User: The target is an RNase H type-1 domain-containing protein from Lactobacillales.

Target sequence: MIRVRTDAAVNGNPGKVGIGIEILYEKQQFLFKENSEQLMDNHQAELWAIYRALIILQEKEWHHDMIFLNSDSKFAMMAIEKNYTKQVAYQEILKKVQGELQFFPQLFLEWIPEKENRGADQLARQALQQILGK

Starting nanobody, numbered sequentially: DVQLVESGGGLVQAGGSLRLSCAASGFTFGDYPMYWGRQAPGKGREWVSGISGYGGIKYYADSVKGRFTISRDNAKNTLYLQMNNLKPEDTALYYCARKVSTDTFDFYWGQGTQVTVSS

Predicted starting complex, target first:
Amino acid sequence: MIRVRTDAAVNGNPGKVGIGIEILYEKQQFLFKENSEQLMDNHQAELWAIYRALIILQEKEWHHDMIFLNSDSKFAMMAIEKNYTKQVAYQEILKKVQGELQFFPQLFLEWIPEKENRGADQLARQALQQILGK
Amino acid sequence: DVQLVESGGGLVQAGGSLRLSCAASGFTFGDYPMYWGRQAPGKGREWVSGISGYGGIKYYADSVKGRFTISRDNAKNTLYLQMNNLKPEDTALYYCARKVSTDTFDFYWGQGTQVTVSS
């Protein structure tokens, strides 16, 4: 069983983006951070963080395992659950997320409060700082 | 206290159907994903299906995909498993489950309901 926690940090709205991904595979922890100069708002960045986590899990060939994906974004969790968003700006990234989810036979979404997602938040902020300069 | 009580099991001929129910209490049912697992004699427990809290996302093991349908009625605090085209290999004790918390891989399990499929 795998627990995945994602978060995003954005400098502005829209702005440059850092994402953090924390994977717990049984008792072993794996940490990932990525950044992008492509400008995003907070909601786009949260969906992009989830998208990147799904790609990483597939590259590791872990996507067949039972996975619990945690996010503190109620927007992202509800948009994915319903496979719908009214806002056209988010439809493209939502489609990318949904396209990758079809390769995950046992992936489950769990909302968590921000205070329980500090590990992924710290990675996202570190990734953002790298692209903003030191 | 979290309580999960399964029902609807029984003896059925191959090709037949059963509908399992799981009555939940002691928590806000609609806030939690729910799961079905099963355990055949002499084997470990395996996951069968899962459903999100809203009910919009559903998962099935490959062995049951297309034959089983998970659903929930949040107004009645009840989880369901519709099992169609049953096969002898579906014979097992069926459990509903809820994850204990987002920080652990532990689950609350019910007592189970027996499904026996004869040829």

Expert: Every structure and effect described here comes from computational prediction, not measurement.

User: What does T102->Y + F105->M + F107->Y do in the binder's CDR3?

Expert: It is predicted to be very damaging. In the starting template, T102 touches target E110 and I112, while both phenylalanines lie against target M1 and F68. The variant cannot be placed reliably, and no single substitution can be blamed.

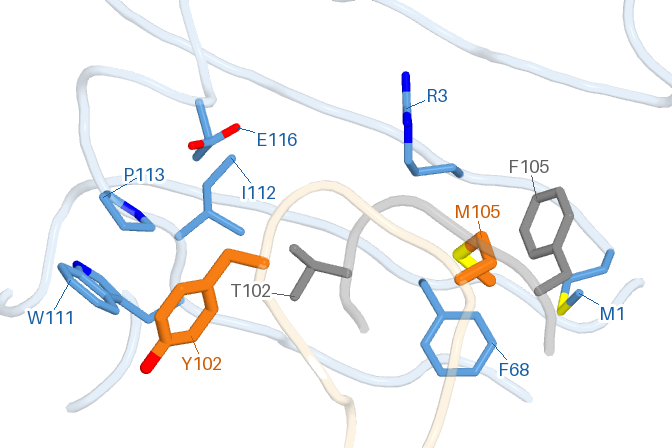
T102->Y + F105->M near target M1, F68 and I112, with old side chains gray, new ones orange and target residues blue. Each close-up shows one of several predicted models, with close polar atoms joined by dashes; some don't hold up in repeat predictions, and the text doesn't count them.

User: What about K99->W, also in CDR3?

Expert: A large predicted loss. K99 rests on target F68 and forms a salt bridge with E110. Tryptophan gives no dependable binding mode, perhaps because it adds bulk and removes the charge.

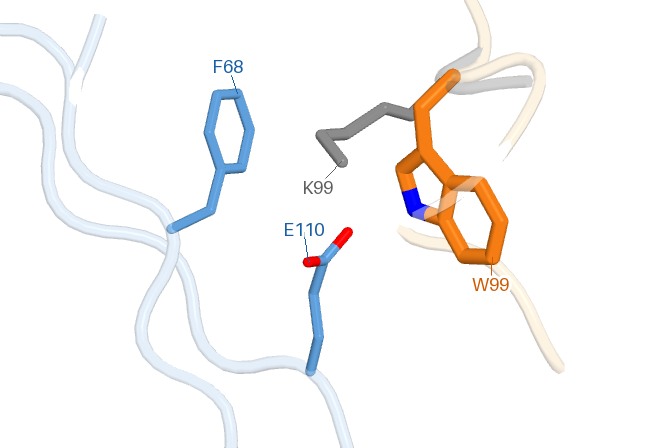
K99->W overlaid on the template's pose, beside target F68 and E110.

User: And D103->E in the same loop?

Expert: It is predicted to be tolerated, with essentially no change, so the template stays. The longer acid keeps the salt bridge to target R5 and adds one to R3, but remains near the target's like-charged E116.

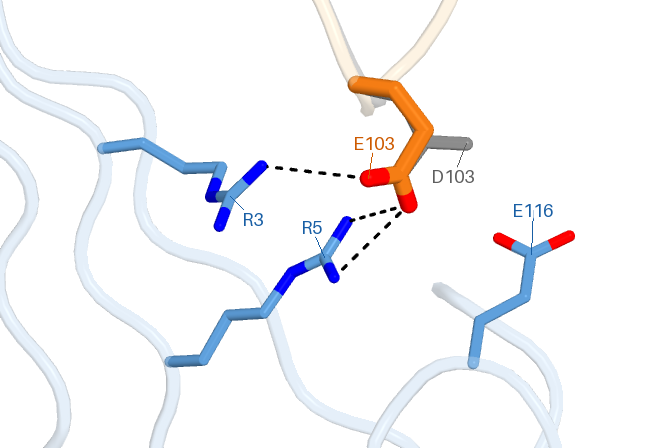
D103->E with target R3, R5 and E116.

User: How does G50->L + G53->N + F107->M fare?

Expert: The calculation strongly disfavors it. The two CDR2 glycines only graze target F108 and E81, while F107 sits on target M1 and F68. Without a trustworthy pose for the variant, the cause is unresolved.

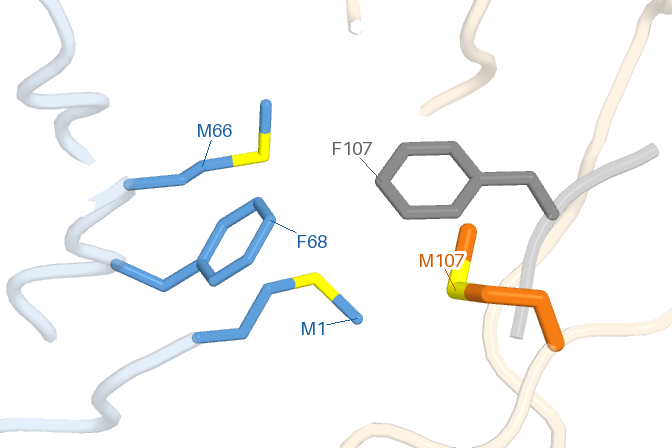
F107->M near target M1, M66 and F68.

User: What about G50->D alone?

Expert: It is expected to hurt. Aspartate, like glycine, hardly reaches target F108, so the contacts explain little. A charge beside this nonpolar patch may be costly.

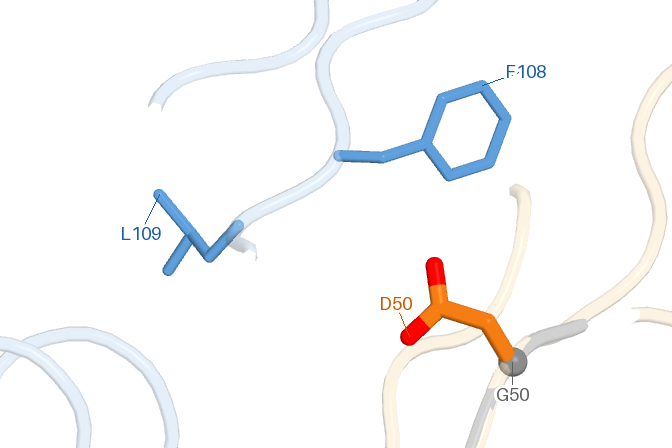
G50->D near target F108 and L109, with the template overlaid on the new pose.

User: What happens with P33->N in CDR1?

Expert: This is predicted to be advantageous, and the variant becomes the template. Proline only brushes L109, in a target strand, whereas asparagine hydrogen-bonds to that residue's backbone. Its amide probably satisfies a backbone group that proline cannot.

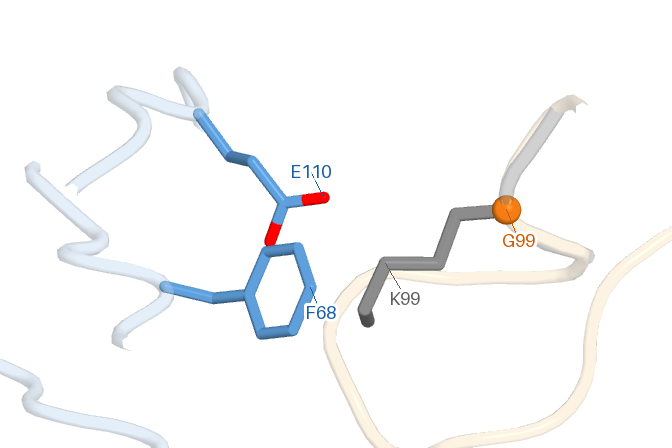
K99->G overlaid on the template's pose, beside target F68 and E110.

User: And K99->G, made on the starting design before that substitution?

Expert: It is computed to be highly unfavorable against the starting design. Glycine has no side chain to cover target F68 or pair with E110, and no reliable pose emerges. The template keeps K99 and goes forward with P33->N.

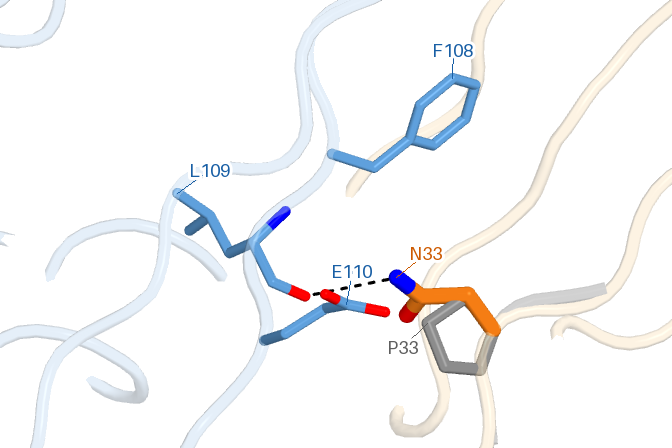
P33->N beside target F108, L109 and E110.

User: How about N33->M + G53->H + T102->I?

Expert: A large loss is predicted. Methionine trades the bond to target L109 for packing against F108, and histidine finds no lasting partner. Isoleucine keeps the backbone bond to target R5 but drops threonine's hydrogen bond to E116. Binder G55 and Y59 also lose target E81 and P105, respectively. The three effects cannot be separated.

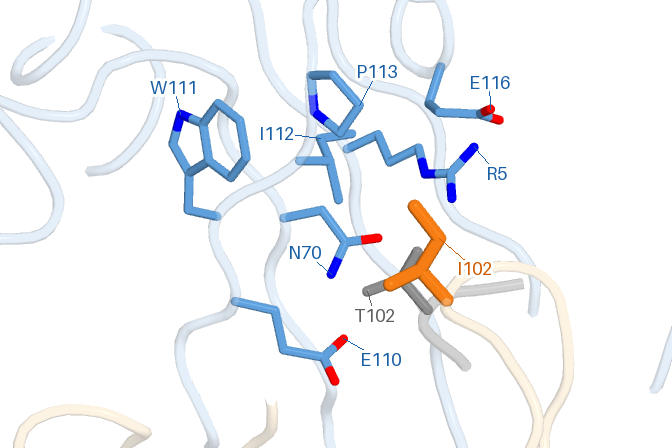
T102->I among target R5, E110, I112 and E116.

User: What does Y54->F do in CDR2?

Expert: It is expected to hurt badly. Tyrosine lies against target E81 and K82, bonding to E81 through its backbone. Phenylalanine meets target W111 instead, and binder G55 loses its own bond to E81. The loop seems to resettle, though the contacts do not show why the hydroxyl matters.

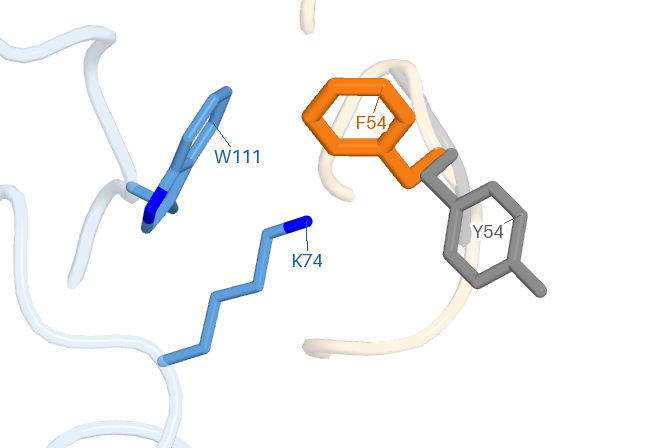
Y54->F near target K74 and W111, with the template overlaid on the new pose.

User: And N33->G?

Expert: It is strongly disfavored by the calculation. The bond to target L109 disappears, along with the bonds from binder G55 and G56 to target E81 and the salt bridge from binder K99. N33 may therefore help seat the neighboring loops.

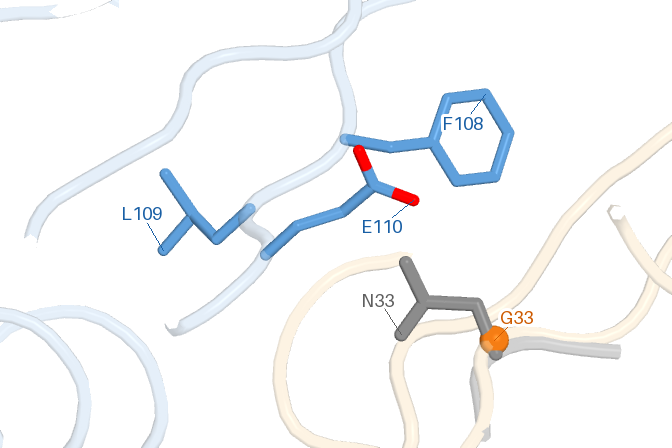
N33->G beside target F108, L109 and E110.

User: What is the effect of T102->W?

Expert: It is predicted to be severely damaging. Tryptophan keeps the backbone bond to target R5 and lies across I112, P113 and E116, but the binder shifts. Despite new contacts elsewhere, N33 loses target L109, and binder Y35 leaves target M66 and F108. The ring is probably too large for the original arrangement.

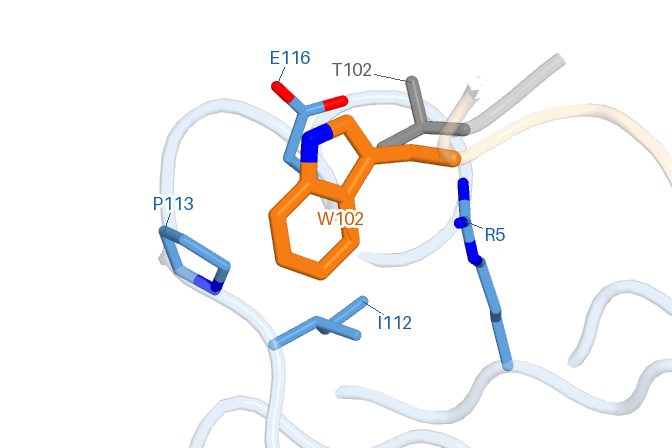
T102->W near target R5, I112, P113 and E116, with the template overlaid on the new pose.

User: How does N33->K compare?

Expert: A large predicted loss. Lysine only skims target L109, E110 and W111, without asparagine's hydrogen bond. The binder moves, costing S52 its bond to target E81 and Y54 its packing there. A long, charged side chain seems ill suited to this strand.

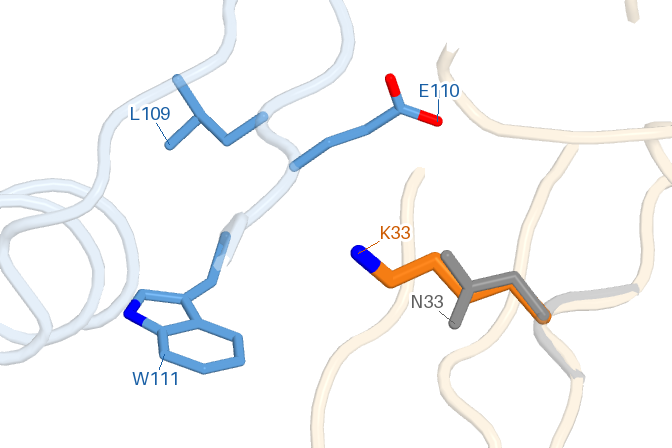
N33->K near target L109, E110 and W111, with the template overlaid on the new pose.

User: And N33->L?

Expert: This is computed to be unfavorable. Leucine is close to asparagine in size and rests on target F108 and E110, but its side chain cannot hydrogen-bond. Binder Y35, I57 and Y59 each lose a contact too. Nonpolar packing apparently does not replace the bond to target L109.

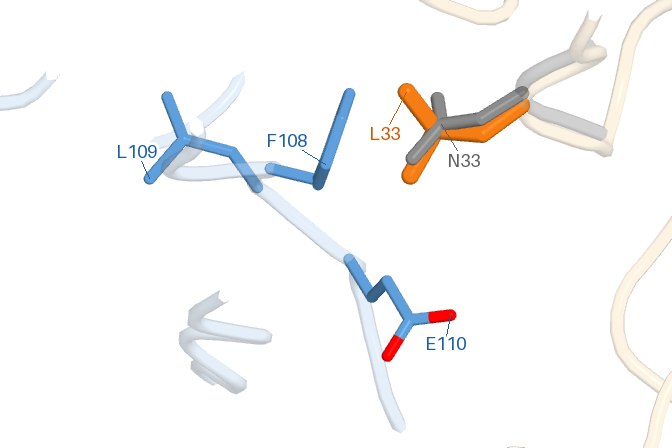
N33->L beside target F108, L109 and E110.

User: What about N33->M + Y54->W + K99->N?

Expert: Together they are expected to hurt greatly. The original residues engage target L109, E81 and E110 from all three CDRs. The variant has no credible placement, so each substitution's share is unknown.

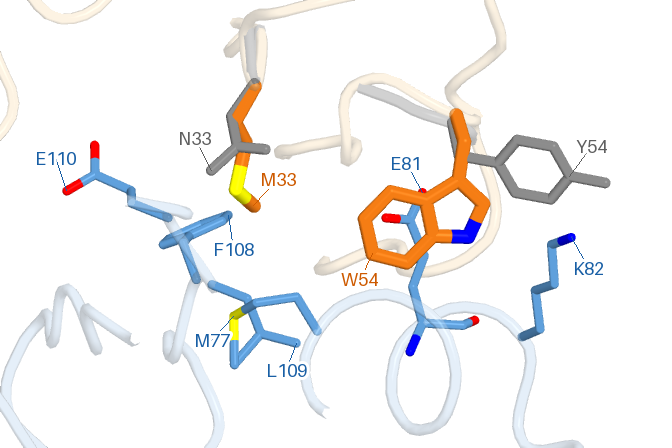
Y54->W + N33->M overlaid on the template's pose, near target E81, K82 and L109.

User: How does G50->W + I57->K + T102->D do?

Expert: The calculation heavily disfavors it. In the template, G50 is near target F108, CDR2's I57 contacts target E81 and L109, and T102 lies by target E110 and E116. Crowding at 50 or acid repulsion at 102 is plausible, but the pose is too uncertain to tell.

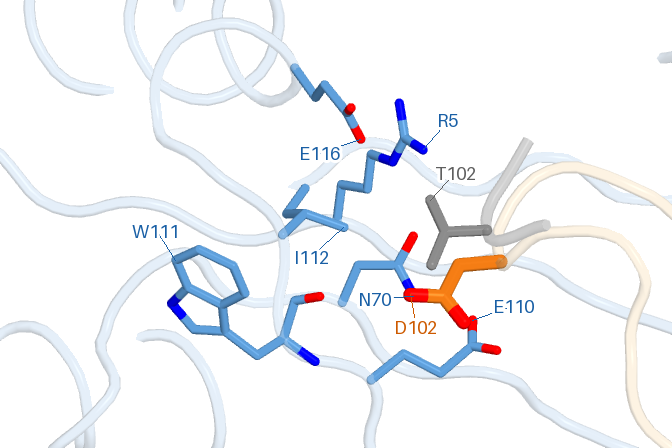
T102->D overlaid on the template's pose, near target R5, E110 and E116.

User: What does K99->L do?

Expert: It is predicted to be very damaging. Leucine still contacts target F68 and E110, but the salt bridge is gone. Binder N33 gains a bond to E110, and T102 swaps its bond to target E116 for one to R5. Since the packing survives, the positive charge appears to be what is missed.

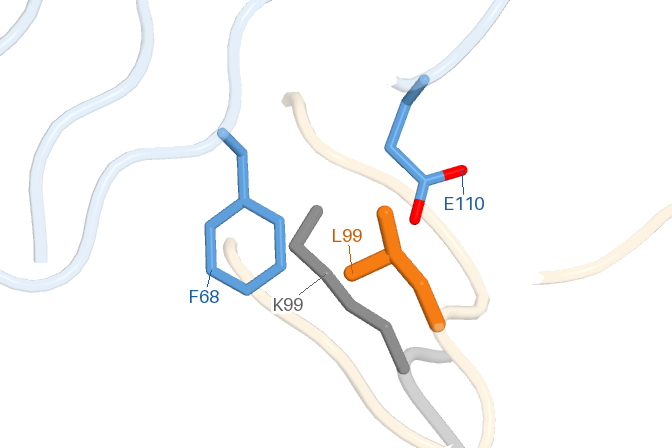
K99->L with target F68 and E110.

User: And G53->Q + K99->R + D103->E?

Expert: This is a predicted gain, and it becomes the template. Q53 has no stable target contact. R99 preserves lysine's packing on target F68 and salt bridge to E110. E103 keeps the bridges to target R3 and R5, both of which D103 makes by this stage, and adds a backbone bond to R3. That bond may contribute, but D103->E alone is neutral in the starting design, so no one substitution earns the credit.

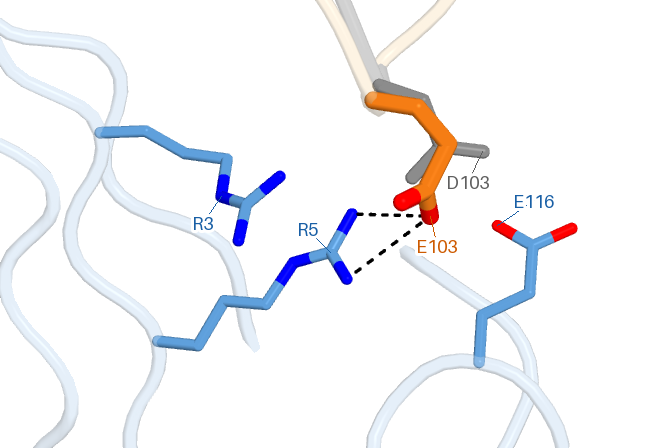
D103->E beside target R3, R5 and E116.

User: What about F29->L + N33->P + T104->S?

Expert: It is computed to be unfavorable, so the template stands. Positions 29 in CDR1 and 104 in CDR3 have no persistent target contact before or after. Proline gives up asparagine's bond to target L109 and its packing on F108, the likeliest cause, though this variant does not isolate it.

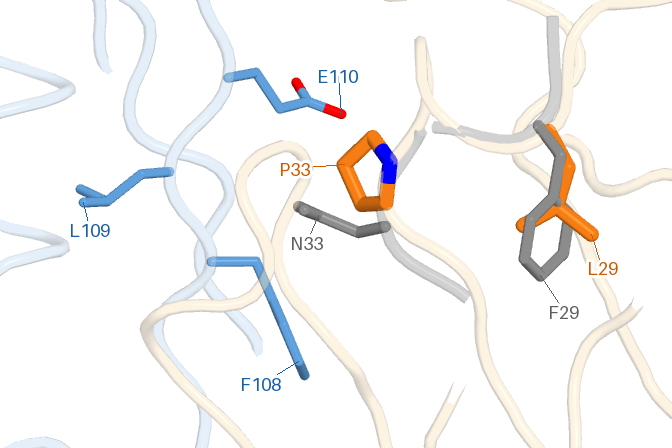
N33->P + F29->L with target F108, L109 and E110.

User: Which design comes out best, and what does this target want from a binder?

Expert: The best carries P33->N + G53->Q + K99->R + D103->E, a large predicted gain over the start, with a confidently modelled interface.

Its sequence: DVQLVESGGGLVQAGGSLRLSCAASGFTFGDYNMYWGRQAPGKGREWVSGISQYGGIKYYADSVKGRFTISRDNAKNTLYLQMNNLKPEDTALYYCARRVSTETFDFYWGQGTQVTVSS

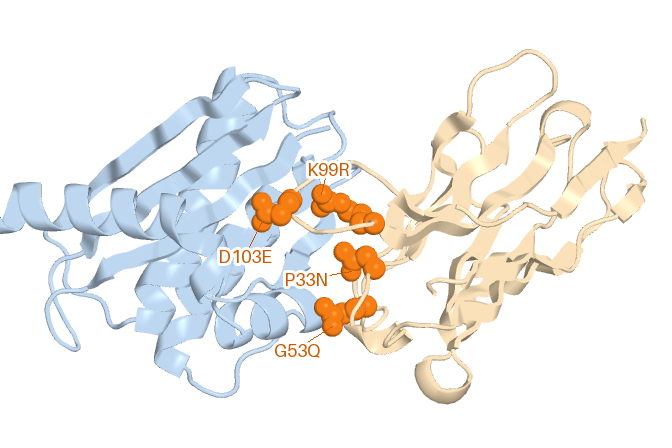
The whole final complex, with the target pale blue, the binder pale orange and side chains that differ from the start as orange spheres.

The predictions favor aromatic packing combined with well-placed polar contacts. Binder Y35, W47, Y59, F105 and F107 cover a largely nonpolar target surface that includes M1, M66, F68 and F108. In CDR2, S52 and the backbones of G55 and G56 hydrogen-bond to target E81, with tyrosine preferred over phenylalanine at 54.

They also favor asparagine at binder position 33 to bond with the target's L109 backbone, and lysine or arginine at 99 to pair with target E110. Compact, polar threonine suits 102, and either acid at 103 can meet target R3 and R5.

The calculation disfavors removing the charge at 99, placing glycine, lysine or a nonpolar residue at 33, putting tryptophan at 102, and introducing aspartate at 50. Substitutions at 57, 105 and 107 appear only within damaging combinations, so their individual tolerance remains unknown.